# Nanobody substitutions against a Rhodospirillales STAS domain-containing protein

A tryptophan offered its broad indole ring from a helical face of the target, a STAS domain-containing protein from Rhodospirillales. Around it lay hydrophobic and charged side chains. The binder was a 126-residue nanobody, numbered here sequentially along its chain. All structures and outcomes came from calculation, and none was measured in an assay.

Target sequence: MQAAERTYPVDVPGVGHFVFRKRLIRDQIRIQAEAVRITGGPTDDPDLKDISLAMATLIVLIKEAPAGWNVEYLDPLDRDVSAELWKVFGALRVAEDRFRGGA

Starting nanobody: QVQLVESGGGSVQAGGSLRLSCAASGNIDGILAMGWFRQAPGKEREGVAALGTLFDRTYYADSVKGRFTVSLDNAKNTVYLQMNSLKPEDTALYYCAASEDYYQGEVLIPENYDYWGQGTQVTVSA

This is the structural model for those sequences.
Amino acid sequence: MQAAERTYPVDVPGVGHFVFRKRLIRDQIRIQAEAVRITGGPTDDPDLKDISLAMATLIVLIKEAPAGWNVEYLDPLDRDVSAELWKVFGALRVAEDRFRGGA
Amino acid sequence: QVQLVESGGGSVQAGGSLRLSCAASGNIDGILAMGWFRQAPGKEREGVAALGTLFDRTYYADSVKGRFTVSLDNAKNTVYLQMNSLKPEDTALYYCAASEDYYQGEVLIPENYDYWGQGTQVTVSA
């Protein structure tokens, strides 16, 4: 058994229970590389930049997700399901802020 | 619950400027979008300017592009609308709104917003 990895358990309203990994410097490098992979190269489209970074962050940092939930398979034609990406990403940001601010 | 309080409305001559403020308070951690909407007498409420809170991405109605600027001060949880080169057609009741959902590309649609302020009047005289 490897040394315990620091994690943030988070319940995301309307979506389910997640466990996120604590972001390390190596994860930031992985996130940048993954965002470029998702777009197939650099892009000037601000919407594509935002969604690719959000997707990349979740791909790298989610340790556990609800059964069948995968950021890469969210149905873009279902507005509520597509909005789940942003809810989960936002919840990660809140959890990371609490961890850094926690005593 | 989220409370939104607008300020900065008033009367100004055409060509003038105003800055609207919207202070957000309450349980704001889940807010993913904030924006400004307006309603002139006899018209439907329309989106003016909005932003997503996660990436500071801004969106504008065509009628205000280049004249209005929306911004967010995260430390104060306050959204601003800087309105320059005002026209009589900008006369309306201006509302601040916030949403717990973010619909990329649809941030100027009033039906996507959960929380609303009371509105502040902007009047632009010829």

In the starting model, binder Leu32, Phe55, Tyr102 and Gln104 surrounded that tryptophan, target Trp86. CDR2 reached toward target Asp47 and Asp50, and CDR3 toward target Arg79 and Lys87. Each design was built from and compared with the reference, the best sequence up to that point.

## Design 1: Tyr59→Val and Tyr102→Thr

Substituting Val for Tyr59 and Thr for Tyr102 was predicted to be severely damaging. Binder Tyr59 had hydrogen-bonded to target Asp47, while Tyr102 had rested against target Trp86. The variant could not be placed reliably on the target. Valine has no hydroxyl and threonine no ring, so either change may have removed an anchor.

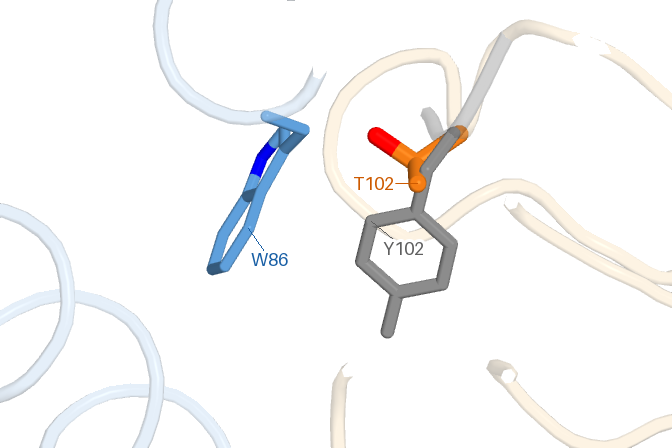
Tyr102→Thr near target Trp86, overlaid on the reference pose, with the old side chain gray, the new one orange and the target blue. Dashes in these pictures mark polar contacts in a single prediction; the discussion ignores those that don't recur across predictions.

## Design 2: Ser99→Gly and Asp101→Ala

Ser99→Gly with Asp101→Ala was computed to be favorable. Binder position 99 had no persistent target contact before or after. Asp101 gave up a salt bridge to target Lys87, and the alanine only grazed target Ala83. The bridge was evidently dispensable, but the contacts did not explain the gain. Both substitutions entered the reference.

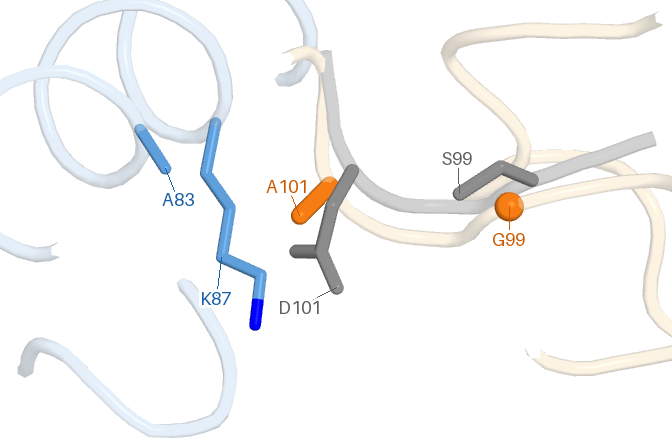
Asp101→Ala and Ser99→Gly, with target Ala83 and Lys87.

## Design 3: Leu32→Val and Ala101→Leu

A large predicted loss followed Leu32→Val and Ala101→Leu. Binder Leu32 had lain against target Trp86 and Lys87, and Ala101 had just reached target Ala83. No dependable complex emerged. Valine may have been too short to cover the indole, or the new leucine too bulky beside the helix.

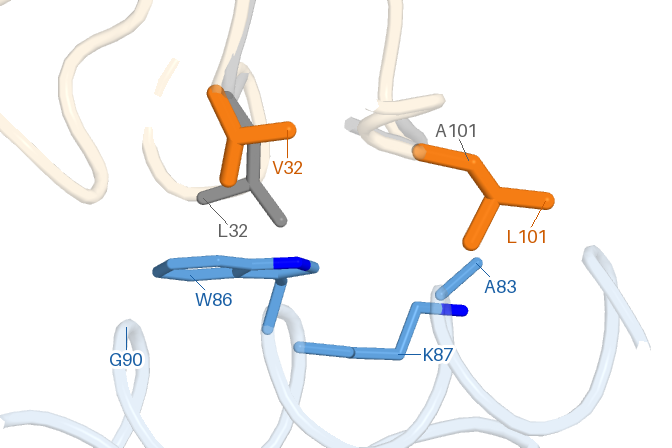
Leu32→Val and Ala101→Leu on the reference pose, with target Ala83, Trp86, Lys87 and Gly90.

## Design 4: Phe55→Glu and Tyr103→Ser

The calculation strongly disfavored Phe55→Glu combined with Tyr103→Ser. Binder Phe55 had nestled among target Asp50, Leu53, Trp86 and Phe89, and Tyr103 had covered target Arg79 and Ala83. The variant's placement was uncertain. A carboxylate probably suited neither the greasy hollow nor the neighboring aspartate, and serine offered little of tyrosine's surface.

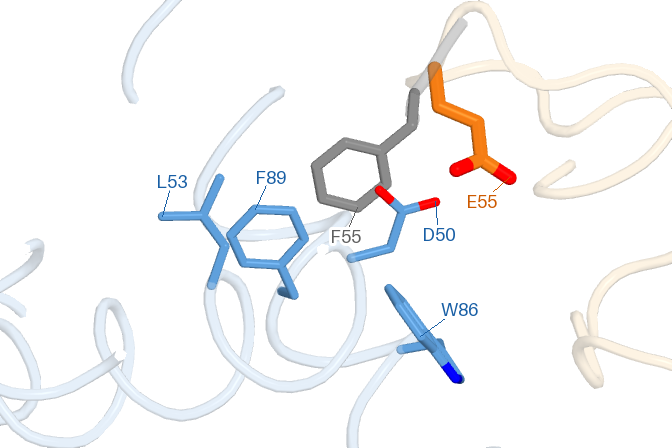
Phe55→Glu on the reference pose, among target Asp50, Leu53, Trp86 and Phe89.

## Design 5: Tyr103→Leu and Gln104→Thr

Tyr103→Leu and Gln104→Thr were predicted to weaken binding sharply. Binder Gln104 had leaned on target Asp47 and hydrogen-bonded to its backbone, while Tyr103 had met target Arg79 and Ala83. The model settled on no trustworthy arrangement. Threonine may have lacked the reach for that bond, and leucine lacked a flat face to lay against the arginine.

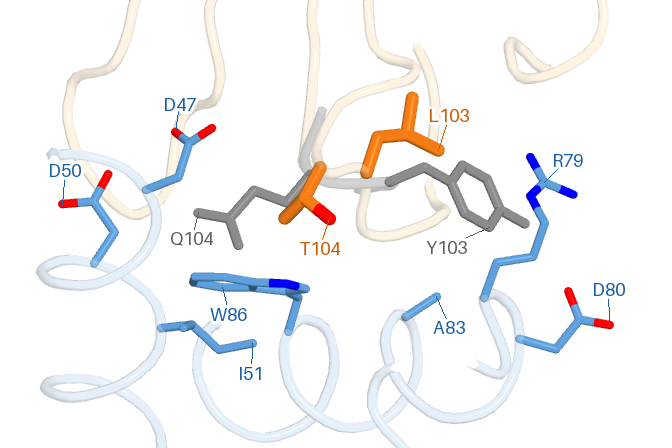
Gln104→Thr and Tyr103→Leu on the reference pose, with target residues including Asp47, Arg79, Ala83 and Trp86.

## Design 6: Asp29→Val and Arg57→Asn

Together, Asp29→Val and Arg57→Asn were computed to be unfavorable. Binder position 29 traded a salt bridge with target Arg98 for nonpolar contact with target Val94. Arg57 had touched target Pro46 and paired with target Asp50, whereas asparagine hydrogen-bonded to Asp50 and the Pro46 backbone. Binder Phe55 also lost contact with target Leu53. The cost may have come from that looser fit or from the lost charge pairing.

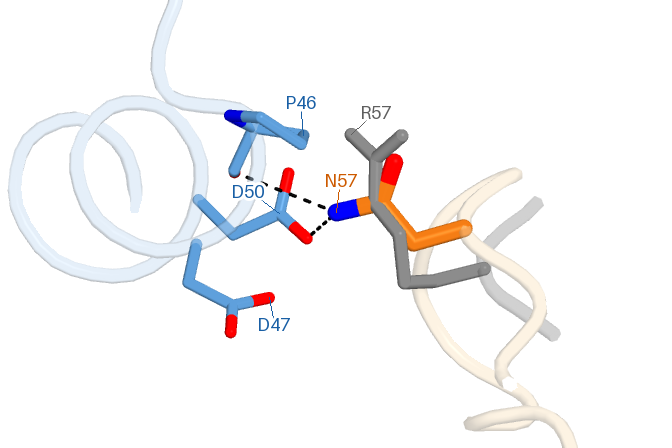
Arg57→Asn beside target Pro46, Asp47 and Asp50.

## Design 7: Tyr102→Phe and Tyr103→Arg

Changing Tyr102 to Phe and Tyr103 to Arg was predicted to be highly damaging. Binder Phe102 stayed against target Trp86. Arg103 kept contact with target Ala83, formed a salt bridge with target Asp80 and hydrogen-bonded to the backbone of target Arg79, but also brought its positive charge close to that arginine's. Elsewhere, binder Tyr59 lost its hydrogen bond to target Asp47. Repulsion and this lost bond plausibly outweighed the new polar contacts.

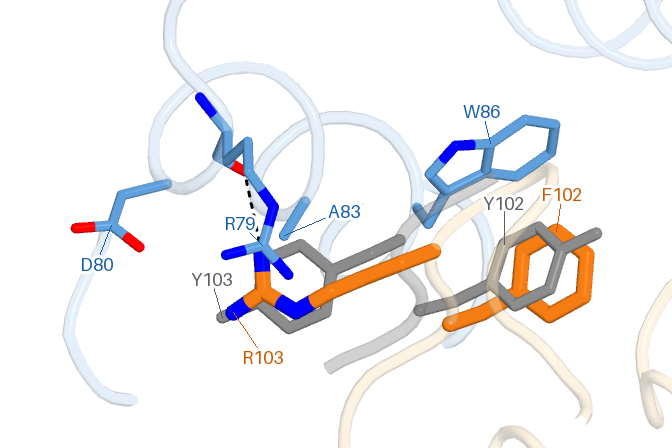
Tyr103→Arg and Tyr102→Phe, with target Arg79, Asp80, Ala83 and Trp86.

## Design 8: Tyr59→Phe and Glu106→Asp

The pairing of Tyr59→Phe with Glu106→Asp gave a predicted loss. Without a hydroxyl, binder Phe59 merely brushed target Asp47. Asp106, a methylene shorter than glutamate, no longer bridged to target Arg79. Binder Arg57 gained a salt bridge to Asp47 and a hydrogen bond to the backbone of target Pro46, apparently too little compensation. Even conservative substitutions can remove the atoms or reach that a polar contact needs.

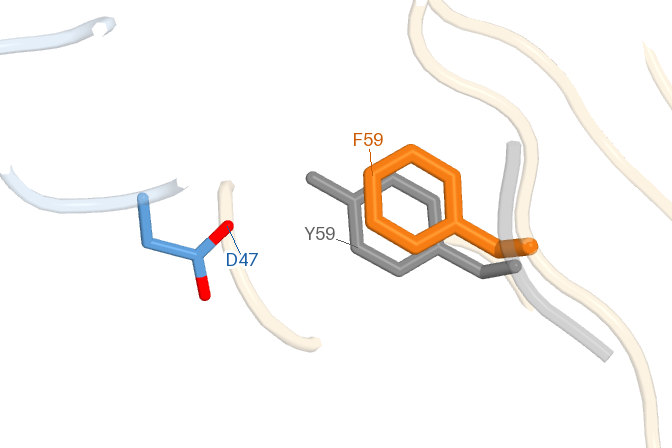
Tyr59→Phe next to target Asp47.

## Design 9: Met34→Leu and Asp56→Gly

Met34→Leu and Asp56→Gly were favored by the calculation. Neither binder position held a lasting target contact before or after, so the contacts left the gain unexplained. Glycine may have eased the CDR2 turn or removed a negative charge facing an acidic region, and leucine may have altered internal packing. Both were carried forward.

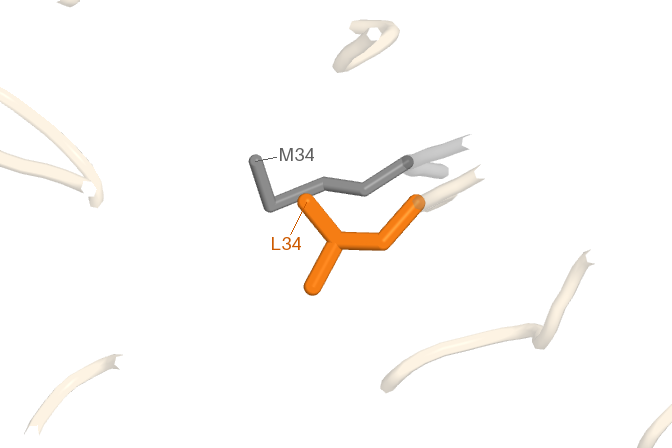
Met34→Leu, with no target residue near enough to be drawn.

## Design 10: Arg57→Asn and Tyr103→Trp

Arg57→Asn alongside Tyr103→Trp was computed to be very unfavorable. Binder Arg57 had engaged target Pro46 and Asp50, and Tyr103 had lain over target Arg79 and Ala83. No convincing bound geometry remained. Asn57 had been compatible with a defined complex in design 6, which cast some suspicion on the larger ring at 103, though the backgrounds differed.

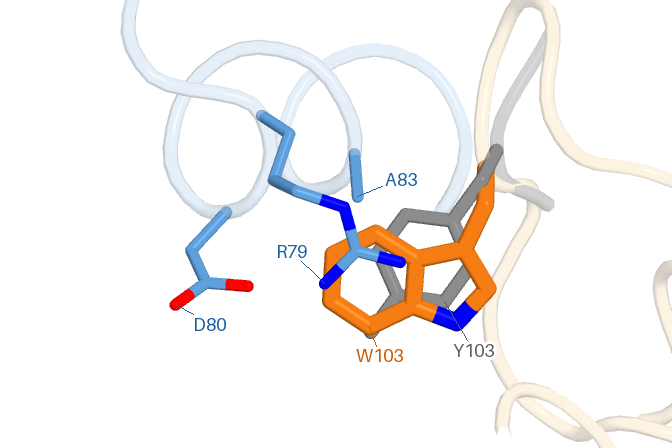
Tyr103→Trp on the reference pose, with target Arg79, Asp80 and Ala83.

## Design 11: Asp29→Asn and Phe55→Ala

With Asp29→Asn and Phe55→Ala, binding was predicted to weaken greatly. Binder Asn29 lost the salt bridge to target Arg98 and only skimmed target Val94. Ala55 grazed target Asp50, abandoning target Leu53, Trp86 and Phe89. Binder Leu54 also lost its backbone hydrogen bond to target Arg93, and Tyr59 its close packing with target Asp47. Emptying the hydrophobic hollow probably loosened CDR2, although Asn29 may have contributed to the loss.

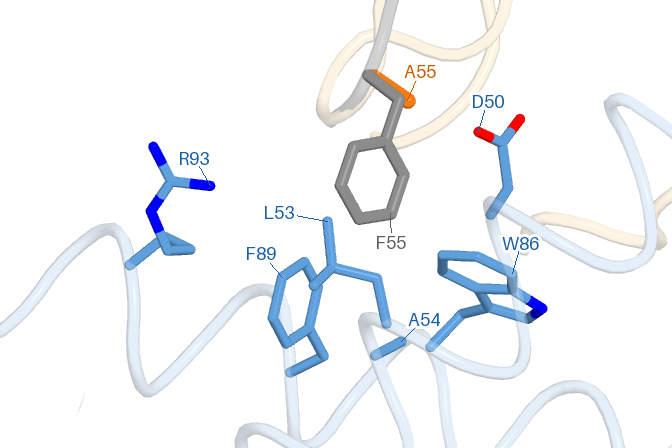
Phe55→Ala, with target residues including Asp50, Leu53, Trp86 and Phe89.

## Design 12: Tyr59→Arg and Glu106→Arg

Arginine in place of both Tyr59 and Glu106 was disfavored by the calculation. Binder Tyr59 had rested against target Asp47 and hydrogen-bonded to it, but Arg59 found no stable partner despite its complementary charge. At binder position 106, a salt bridge to target Arg79 became a close approach of like charges. Either change could account for the loss.

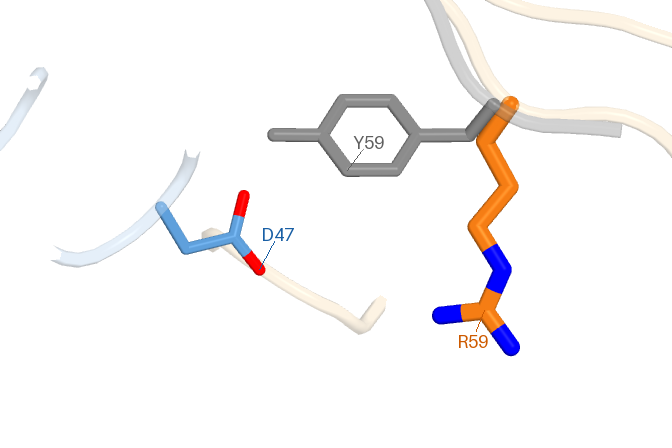
Tyr59→Arg near target Asp47.

## Design 13: Arg57→Pro and Gln104→Ile

The calculation returned a steep predicted loss for Arg57→Pro and Gln104→Ile. Binder Arg57 had contacted target Pro46 and Asp50, and Gln104 had bonded to the backbone of target Asp47. The variant could not be positioned with confidence. Neither new side chain can hydrogen-bond, and proline may also have distorted CDR2.

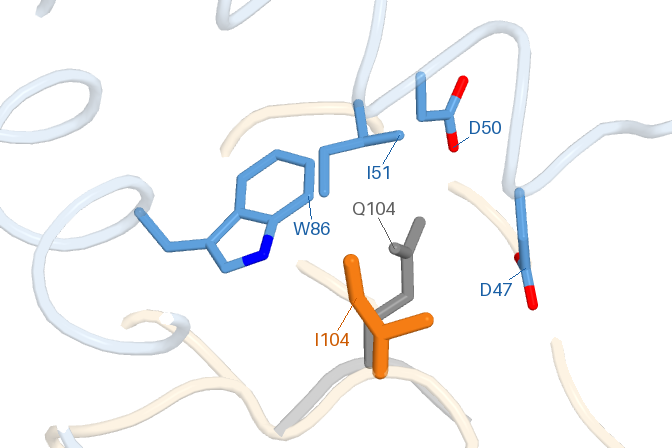
Gln104→Ile on the reference pose, with target Asp47, Asp50, Ile51 and Trp86.

## Design 14: Arg57→Thr and Asn112→Asp

Arg57→Thr with Asn112→Asp was predicted to be advantageous. Binder Thr57 gave up contact with target Pro46 and replaced the salt bridge to target Asp50 with a hydrogen bond. At binder position 112, a hydrogen bond to target Arg79 became a salt bridge, and Gln104 gained contact with target Trp86. Better charge matching and a snugger fit were plausible causes, though neither substitution was tested alone. This design became the reference.

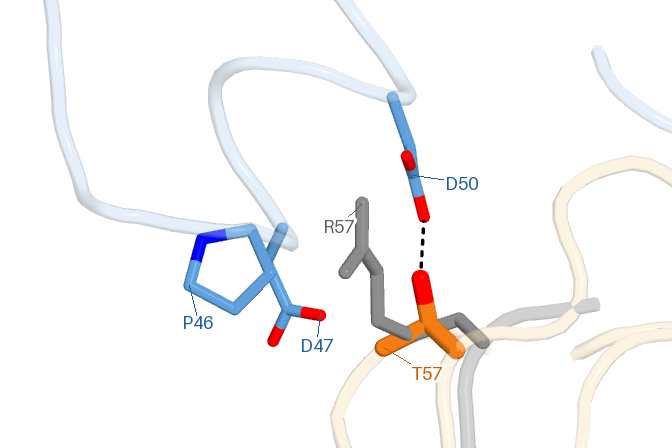
Arg57→Thr beside target Pro46, Asp47 and Asp50.

## Design 15: Tyr102→Ala and Tyr103→Arg

Tyr102→Ala and Tyr103→Arg were heavily disfavored by the calculation. The binder's tyrosines had covered target Trp86, Arg79 and Ala83, and without them no reliable complex formed in the model. Alanine likely left the indole partly uncovered, while arginine may again have met the like charge of target Arg79.

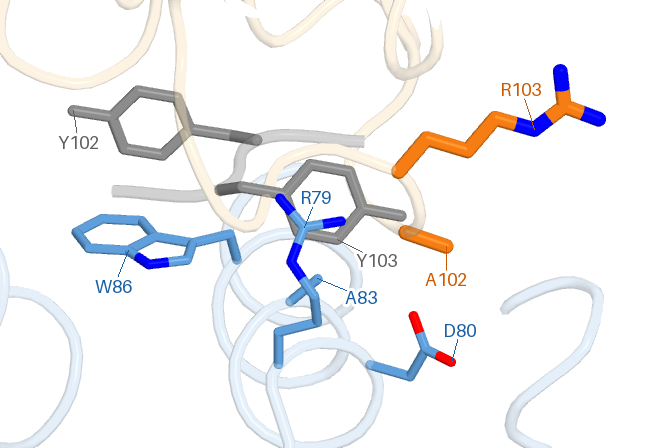
Tyr103→Arg and Tyr102→Ala on the reference pose, with target Arg79, Asp80, Ala83 and Trp86.

## Design 16: Leu32→Ile and Tyr103→Arg

Combining Leu32→Ile with Tyr103→Arg was predicted to weaken binding substantially. Binder Leu32 had touched target Trp86, and Tyr103 target Arg79 and Ala83. The variant's orientation remained unresolved. Arg103 had now accompanied large losses with different partners, making it the likelier cause, although isoleucine's branching might also have fitted poorly.

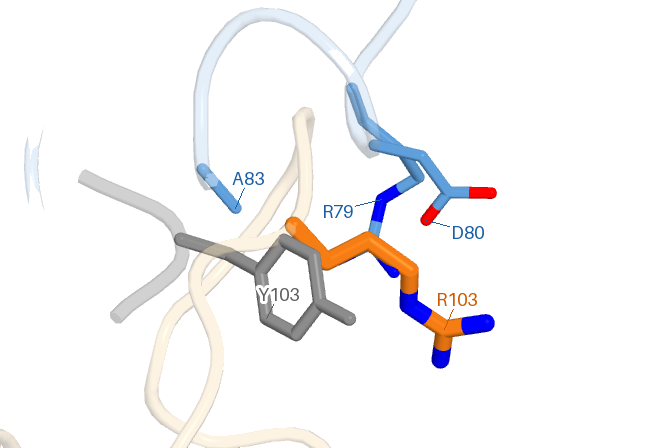
Tyr103→Arg on the reference pose, with target Arg79, Asp80 and Ala83.

## Design 17: Tyr102→Ile and Asp112→Glu

Tyr102→Ile together with Asp112→Glu was computed to be strongly unfavorable. Binder Tyr102 had lain against target Trp86, and Asp112 had paired with target Arg79. No credible docking survived. Hydrophobic character and negative charge were preserved, so the lost ring shape or the longer acid may have been responsible.

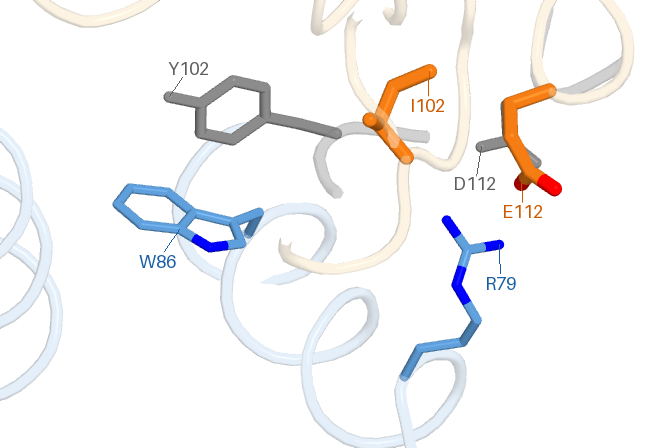
Tyr102→Ile and Asp112→Glu on the reference pose, with target Arg79 and Trp86.

## The resulting nanobody

Design 14 was the best overall, carrying Met34→Leu, Asp56→Gly, Arg57→Thr, Ser99→Gly, Asp101→Ala and Asn112→Asp. Its interface was modelled with confidence, and it represented a large predicted gain over the start.

Final sequence: QVQLVESGGGSVQAGGSLRLSCAASGNIDGILALGWFRQAPGKEREGVAALGTLFGTTYYADSVKGRFTVSLDNAKNTVYLQMNSLKPEDTALYYCAAGEAYYQGEVLIPEDYDYWGQGTQVTVSA

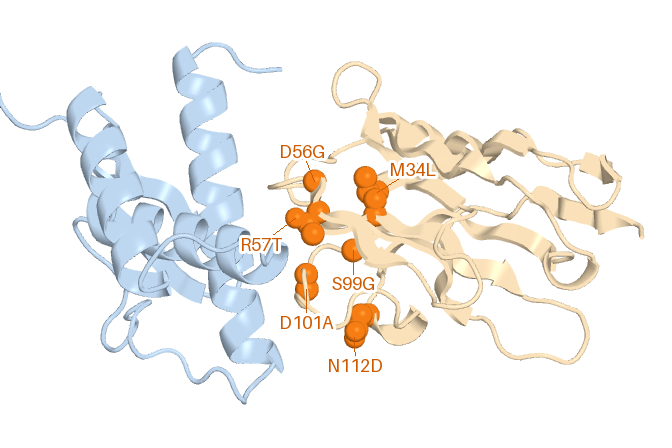
The final complex, with the target pale blue, the binder pale orange and side chains that differ from the start as orange spheres.

## What the predictions favored at this site

The predictions favored hydrophobic and aromatic cover around target Trp86. Binder Leu32 and Tyr102 lay against the indole, Phe55 filled the hollow it shared with target Leu53 and Phe89, and Leu54 covered target Phe89, Gly90 and Arg93. Binder Tyr103 lay over target Arg79 and Ala83, and every design replacing it fared far worse.

Along the acidic edge, the preferred design used neutral hydrogen-bond donors: binder Thr57 for target Asp50, Tyr59 for target Asp47, and Gln104 for the Asp47 backbone. Target Arg79 was best met by acids of suitable reach, Glu106 and Asp112. Binder Asp29 remained at the rim beside target Val94, and the small Gly56, Gly99 and Ala101 were accommodated.

The calculations argued against shrinking or charging the aromatic anchors, removing the donors at 59 and 104, and placing positive charge near target Arg79. Salt bridges to target Lys87 and Asp50 appeared dispensable. Because every design changed two residues, these preferences for individual positions remained inferences.